Side chains at the interface of a minibinder and a YhcH/YjgK/YiaL family protein

The target, a YhcH/YjgK/YiaL family protein from Gammaproteobacteria: MIIGHVDTLQLAGLPGVLLAILSRPDCALSALQHRDDGRWQPEGEDWYCTIGPAMTQPGSQRHTEYHNDWLDIQLMLDGEEEINADPLPQVHPDFVEKKPDLFIVPSPHLTQSIRLLPGYFAVLFPGEPHQALCAVGQPAGVRKAVFKIPRTLISENM

The starting binder, 66 residues long: QIHLSPRFKRQLKYLIAFLKFIAKKAAEGDEDYDMSEDDIKQQLAAAAQLFEQLKAEYIAAYRRAQ

This is the structural model for those sequences.
Amino acid sequence: MIIGHVDTLQLAGLPGVLLAILSRPDCALSALQHRDDGRWQPEGEDWYCTIGPAMTQPGSQRHTEYHNDWLDIQLMLDGEEEINADPLPQVHPDFVEKKPDLFIVPSPHLTQSIRLLPGYFAVLFPGEPHQALCAVGQPAGVRKAVFKIPRTLISENM
Amino acid sequence: QIHLSPRFKRQLKYLIAFLKFIAKKAAEGDEDYDMSEDDIKQQLAAAAQLFEQLKAEYIAAYRRAQ
Repeated sequence: MIIGHVDTLQLAGLPGVLLAILSRPDCALSALQHRDDGRWQPEGEDWYCTIGPAMTQPGSQRHTEYHNDWLDIQLMLDGEEEINADPLPQVHPDFVEKKPDLFIVPSPHLTQSIRLLPGYFAVLFPGEPHQALCAVGQPAGVRKAVFKIPRTLISENM
Repeated sequence: QIHLSPRFKRQLKYLIAFLKFIAKKAAEGDEDYDMSEDDIKQQLAAAAQLFEQLKAEYIAAYRRAQ
């Protein structure tokens, strides 16, 4: 789990592949903020980004999930959310796979609370449980970019 | 003259954008494996809660303008 801001990417301790992705001109905060809603994948890349509106809810109404084969970079474009998460993997073979590579943690132990404001991001590694879109105060609409990066891109020693 | 905050206008914009986003996915016969049925239900529930907040704010502003 890594927390950072787009203005200080070099200080976040990002793996080189993630630093390269977020350093692209078309991934600059202003570029993402002006991009149309929807899924976007640059030509020849194995990662993709989904930009769009989302709604925050009280954390008691939010599920907790993890992925096995993909990393998330969750970047706030407008508004704010809390992400509850934990750096210890909470993987179990009996947990329900609701969709391909989306596993639900029924009784999570989440020790970290990450507040995302515009330009802030969180990197969530495979196995890391996270409960996104928790409201800060009242439920609200936000706009966010979610990068999906195959774990194989990180396992390569570059 | 009903006075509505910049926050109200921004939140209404995102509610509209969310409903358009959902409508687009439904029209595309959506193969979007990033959203489960439970995710859609939770997001729609959150949108409904936001609508109730905006409705209450509008009514309060209307009453103040009388």

The site combines a largely nonpolar strand surface, around target P53, M55 and G141, with charged target residues such as R62, D78, K98 and K99. The binder covers it with two helices and their connecting loop. All structures and outcomes here come from computed predictions, not from measurement. Each variant is made from the best design so far, called the reference, and compared with it. Mutations are always in the binder.

With A46T, in helix 2, predicted binding stays about where it was. Alanine lies against target M55 and Q57, and threonine keeps both contacts while adding a hydrogen bond to Q57. Salt bridges form elsewhere, but binder Q42 loses its hydrogen bond to target R62, so gains and losses may cancel. The starting design remains the reference.

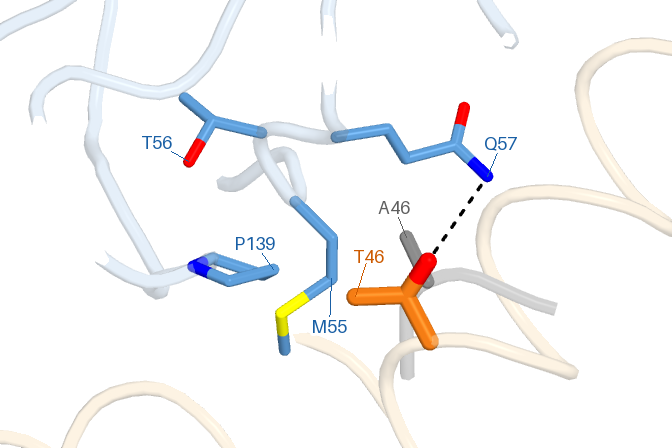
A46T beside target M55, T56, Q57 and P139, with the old side chain gray, the new one orange and target residues blue. Each close-up shows one of several predicted models, with close polar atoms joined by dashes; the text goes by what most predictions agree on, which may be fewer bonds.

The pair S36A and Q53M seems inconsequential for predicted binding. Loop position 36 rests on target K99 with or without its hydroxyl. In helix 2, methionine gives up glutamine's hydrogen bond to the backbone of target P139 and leans on Q138 instead, perhaps an even trade. Neither mutation is kept.

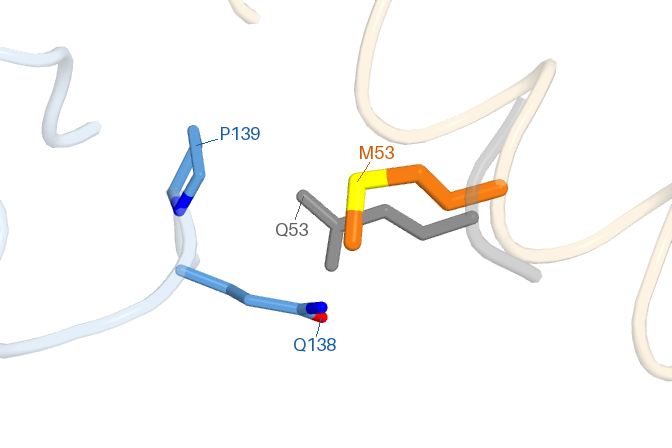
Q53M with target Q138 and P139.

For Y14L, in helix 1, the prediction is far better binding. Tyrosine lies across target D78, G141 and R143 and hydrogen-bonds to D78. Leucine sits against target G141 and V142, while binder R10 now packs against its salt-bridge partner, target D78. A compact nonpolar side chain probably fits this strand better and leaves room for the arginine. This variant becomes the reference.

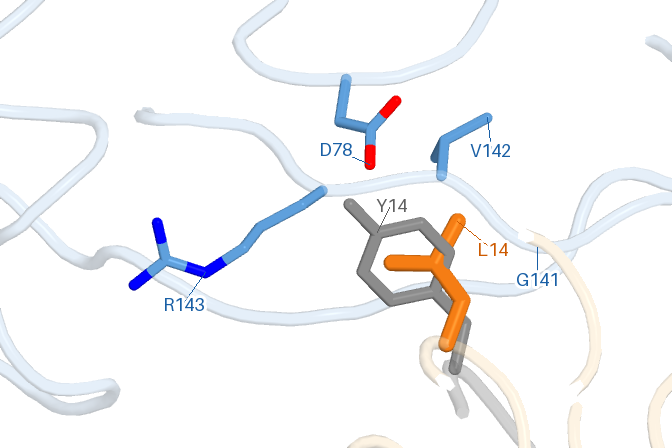
Y14L with target D78, G141, V142 and R143.

L14A with F18Y, both in helix 1, is predicted to reduce affinity. Alanine still touches target G141 but no longer reaches V142, and tyrosine keeps target P53 and M55 but loses A54. Binder R10 and A17 also lose packing contacts. Poorer coverage of the strands is a likely cause, though neither mutation can be blamed alone. Both are dropped.

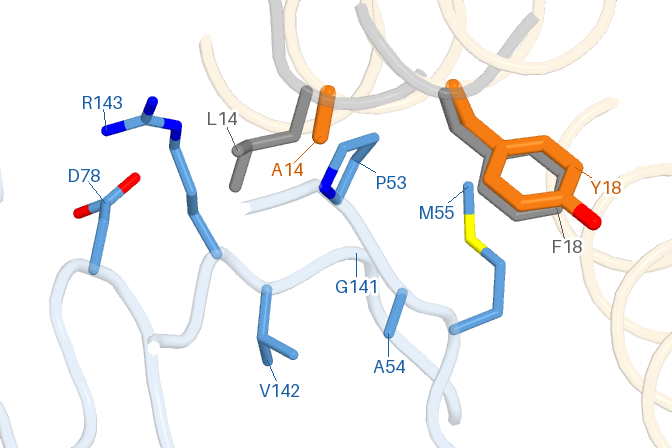
L14A and F18Y with target P53, A54, M55, G141 and V142.

If D32W is built into the loop, the target is expected to find an essentially unchanged partner. In the reference, aspartate forms a salt bridge with target R39, whereas tryptophan finds no lasting contact. That bridge appears dispensable, or is offset as binder Q42 regains its hydrogen bond to target R62. The reference keeps D32.

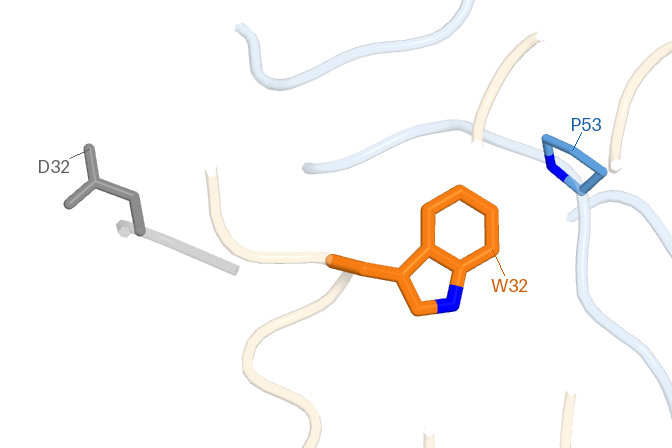
D32W with target P53, the old binder overlaid on the new pose.

The variant carrying E31V and L50F is predicted to bind far less tightly than the reference. Loop residue E31 only grazes target K99, and valine makes no stable contact. In helix 2, phenylalanine keeps leucine's contact with target M55 and extends to A140, while binder Q11 and Q53 lose their hydrogen bonds to the backbone of target G141 and P139. The ring may crowd these neighbors out, although its effect is not isolated. Neither mutation is kept.

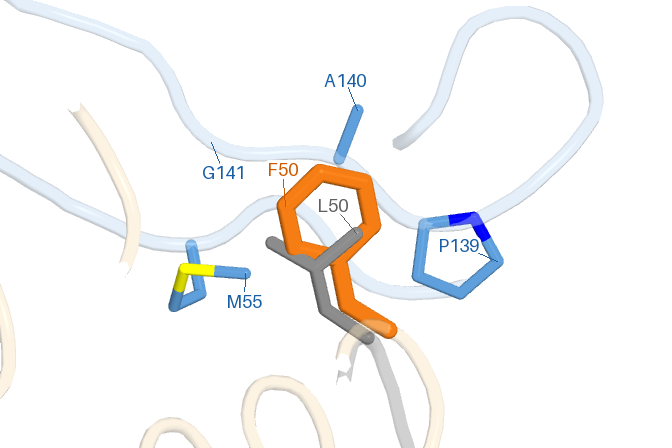
L50F with target M55, P139, A140 and G141.

When it comes to Q42S with A46H, both in helix 2, modelled binding hardly moves. Serine hydrogen-bonds to target Q57 through its side chain, where glutamine uses its backbone. Histidine leaves target M55, lies along Q57, P58 and P139, and hydrogen-bonds to Q61. A large residue can apparently be accommodated here, at least alongside S42. The reference is unchanged.

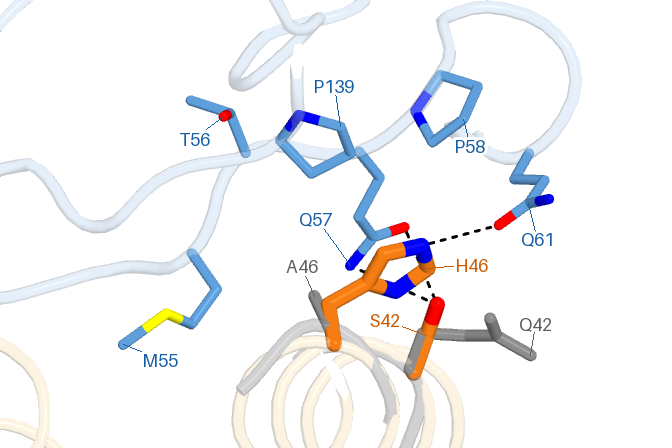
Q42S and A46H with target M55, Q57, P58, Q61 and P139.

A46L, placed in the reference, appears unfavorable to predicted binding. Leucine touches the same target residues as alanine, M55 and Q57, so its bulk brings no new partner. Binder A17 loses target P53, and contacts around target K98 and K99 rearrange, suggesting that the binder sits less comfortably. Alanine stays.

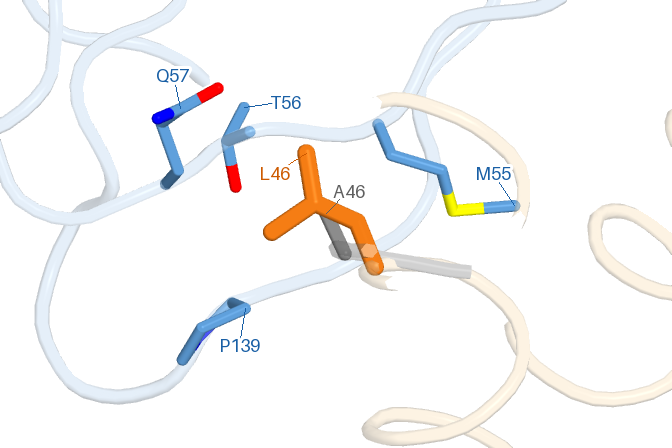
A46L with target M55, T56, Q57 and P139.

For A46N, the computed verdict is worse binding. Asparagine retains target M55 and Q57 and adds a hydrogen bond to Q57, but the backbone of binder Q42 loses its own bond to that residue. The new bond may simply displace an existing one while demanding more space. The mutation is dropped.

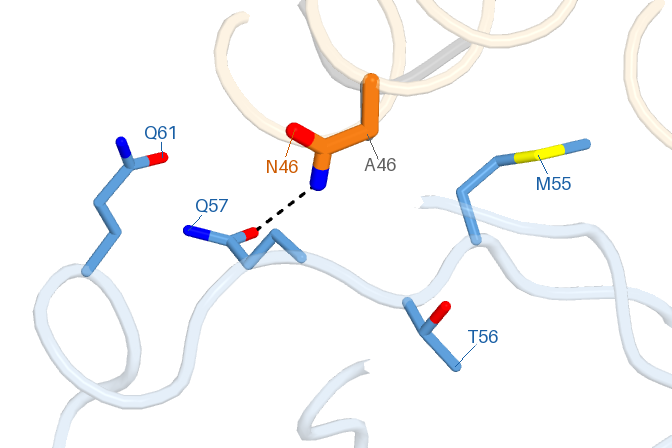
A46N with target M55, T56, Q57 and Q61.

F21K with Y33D is predicted to enhance affinity. In helix 1, phenylalanine rests on target D37 and P53, whereas lysine keeps the P53 contact and also hydrogen-bonds to its backbone. Loop position 33 holds target K99 through a backbone hydrogen bond both before and after. Lysine's nonpolar stem and polar tip may suit the strand, and aspartate may suit the positive K99, but their shares cannot be separated. Both enter the reference, joining L14.

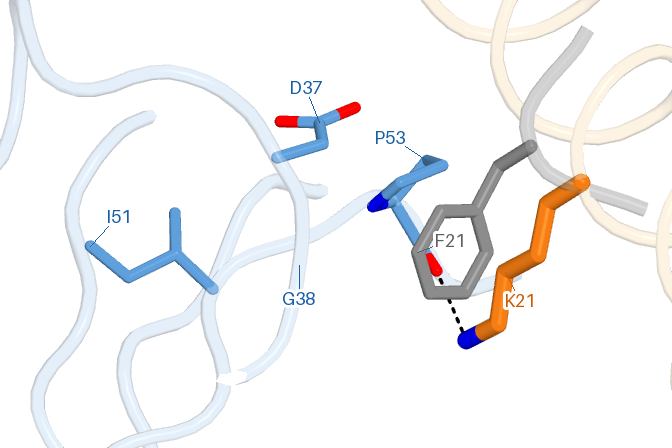
F21K with target D37, G38, I51 and P53.

If R10H and F18R are introduced into helix 1, the target is expected to find a far looser partner. The binder cannot be placed reliably, so only the old contacts offer guidance. R10 forms a salt bridge with target D78, which a shorter, mostly neutral histidine is unlikely to match. F18 covers target P53, A54 and M55, a nonpolar patch that is probably a poor home for arginine's charge. Either change could be responsible, and both are dropped.

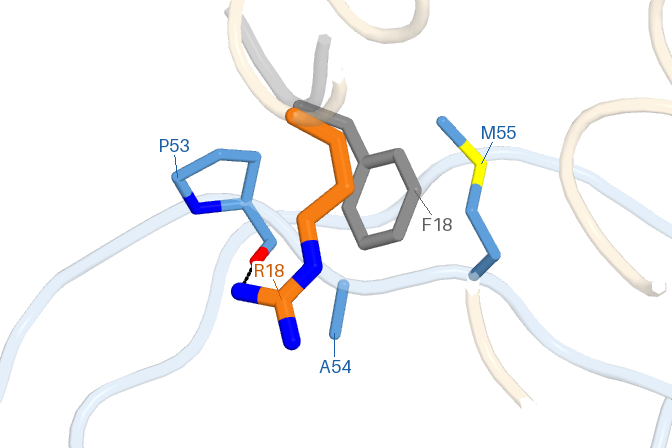
F18R with target P53, A54 and M55.

The variant with F18M and Q43A is modelled as binding far less tightly than the reference. Methionine reaches the same target residues as phenylalanine, but alanine, in helix 2, loses glutamine's packing against target M55 and its hydrogen bond to that residue's backbone. The binder shifts, and its K21 loses the hydrogen bond to target P53. This suggests that Q43 is an anchor, though removing the ring at 18 may also matter. The reference stands.

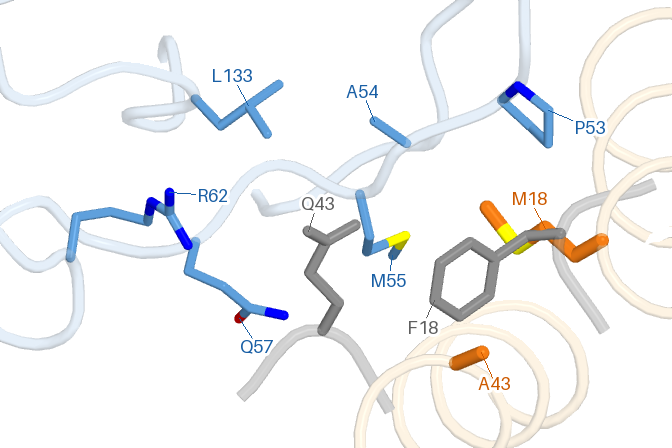
F18M and Q43A with target P53, A54, M55 and L133.

With K25R, in helix 1, predicted binding stays much the same. Lysine and arginine both put a positive charge near target K99, so any repulsion presumably persists. The reference keeps lysine.

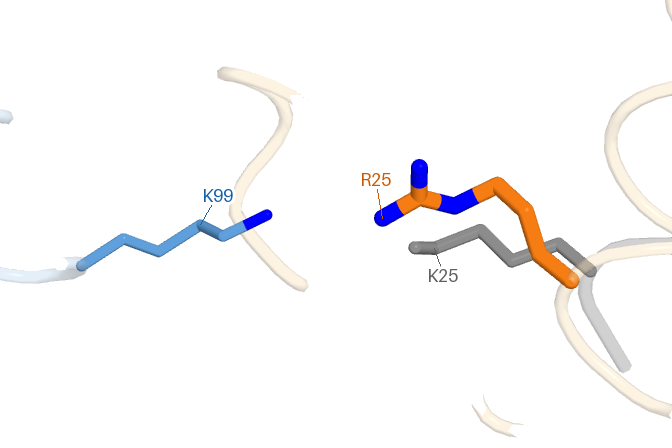
K25R with target K99.

A46G proves favorable to predicted binding. In the current reference, alanine presses against target Q57, whereas glycine only brushes M55, T56, Q57 and P139. One helical turn away, binder Q42 trades its backbone hydrogen bond to target Q57 for packing against Q61 and R62 and a hydrogen bond to R62. Removing the methyl group may let helix 2 settle against this target loop. Size cannot be the whole explanation, since threonine, and histidine alongside S42, are tolerated where leucine and asparagine are not. G46 joins the reference.

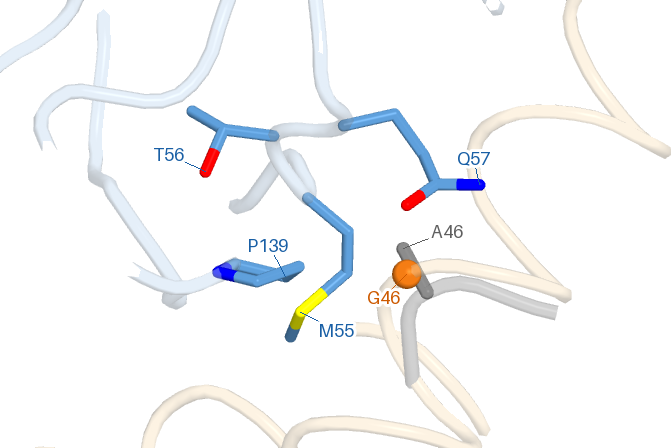
A46G with target M55, T56, Q57 and P139.

For Q53R, in helix 2, the prediction is no real difference. Arginine, like glutamine, lies against target Q138 and hydrogen-bonds to the backbone of P139. Either long donor seems to serve, and the added charge finds no evident partner. Glutamine stays.

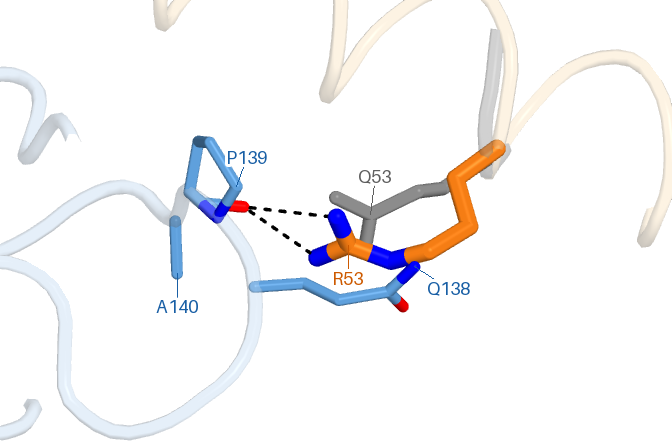
Q53R with target Q138, P139 and A140.

A45G, also in helix 2, is computed to be neutral for affinity. Both residues only skim target Q57, so the methyl group probably neither helps nor obstructs. Binder Q42 regains its backbone hydrogen bond to target Q57 without clear benefit, and the mutation is not kept.

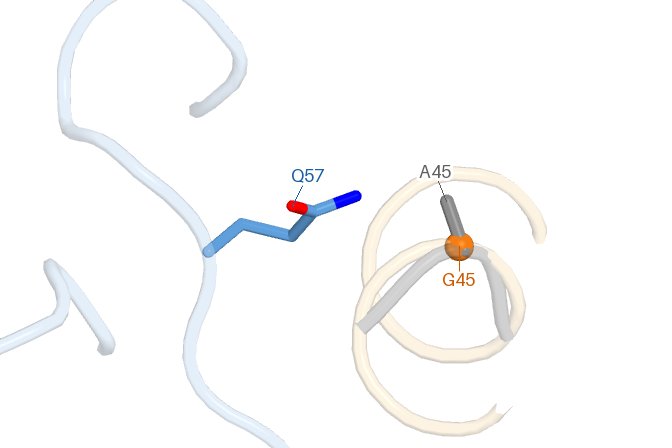
A45G with target Q57.

If Q43Y is engineered into the binder, the target is predicted to find it a far looser partner. Glutamine fits against target A54 and L133 and hydrogen-bonds to the backbone of M55, while tyrosine makes only glancing contact with M55 and Q57. Binder D39 also loses its salt bridge to target R62 and its contact with H63. The rigid ring probably cannot reproduce the amide's fit, and this single mutation supports an anchoring role for Q43. Glutamine is retained.

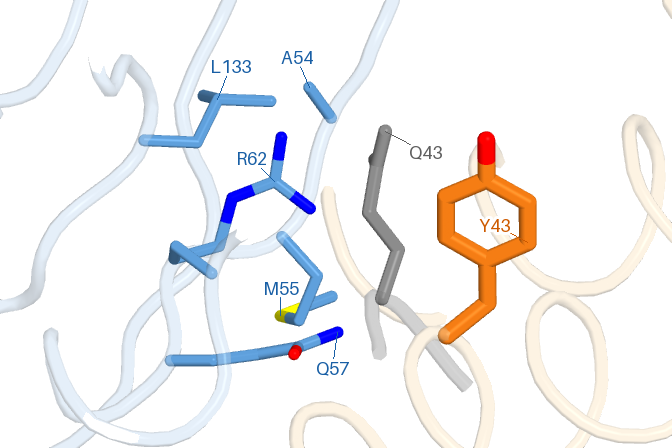
Q43Y with target A54, M55, Q57, R62 and L133.

The best design overall carries Y14L, F21K, Y33D and A46G, and is predicted to bind far better than the start, with a confidently modelled interface. Its sequence is: QIHLSPRFKRQLKLLIAFLKKIAKKAAEGDEDDDMSEDDIKQQLAGAAQLFEQLKAEYIAAYRRAQ

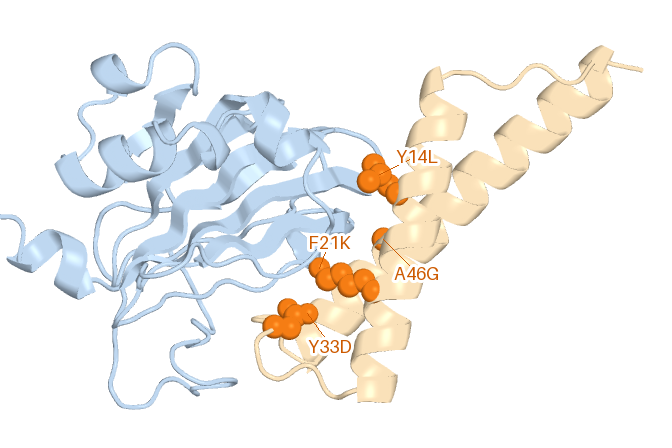
The whole final complex, with the target pale blue, the binder pale orange and side chains that differ from the start as orange spheres.

The predictions favor a binder that covers the target's strands with well-fitted nonpolar side chains and hydrogen-bonds to their backbone. The clearest preferences, each isolated by a single mutation, are leucine at 14 against target G141 and V142, glutamine at 43 reaching the backbone of target M55, and glycine at 46 facing the target loop around Q57. Lysine at 21 and aspartate at 33 are favored as a pair. Less directly, paired mutations support keeping arginine at 10 for target D78, phenylalanine at 18 over target P53 to M55, and leucine at 50 beside target M55 and A140.

The tested substitutions at binder positions 25, 32, 36, 42, 45 and 53 make little predicted difference. The predictions argue against tyrosine at 14 or 43 and against leucine or asparagine at 46. With less certainty about the individual cause, they also disfavor trimming 14 or 43 to alanine, putting a charge at 18, or adding a ring at 50. On this target, an added contact seems worth little if it unsettles the contacts around it.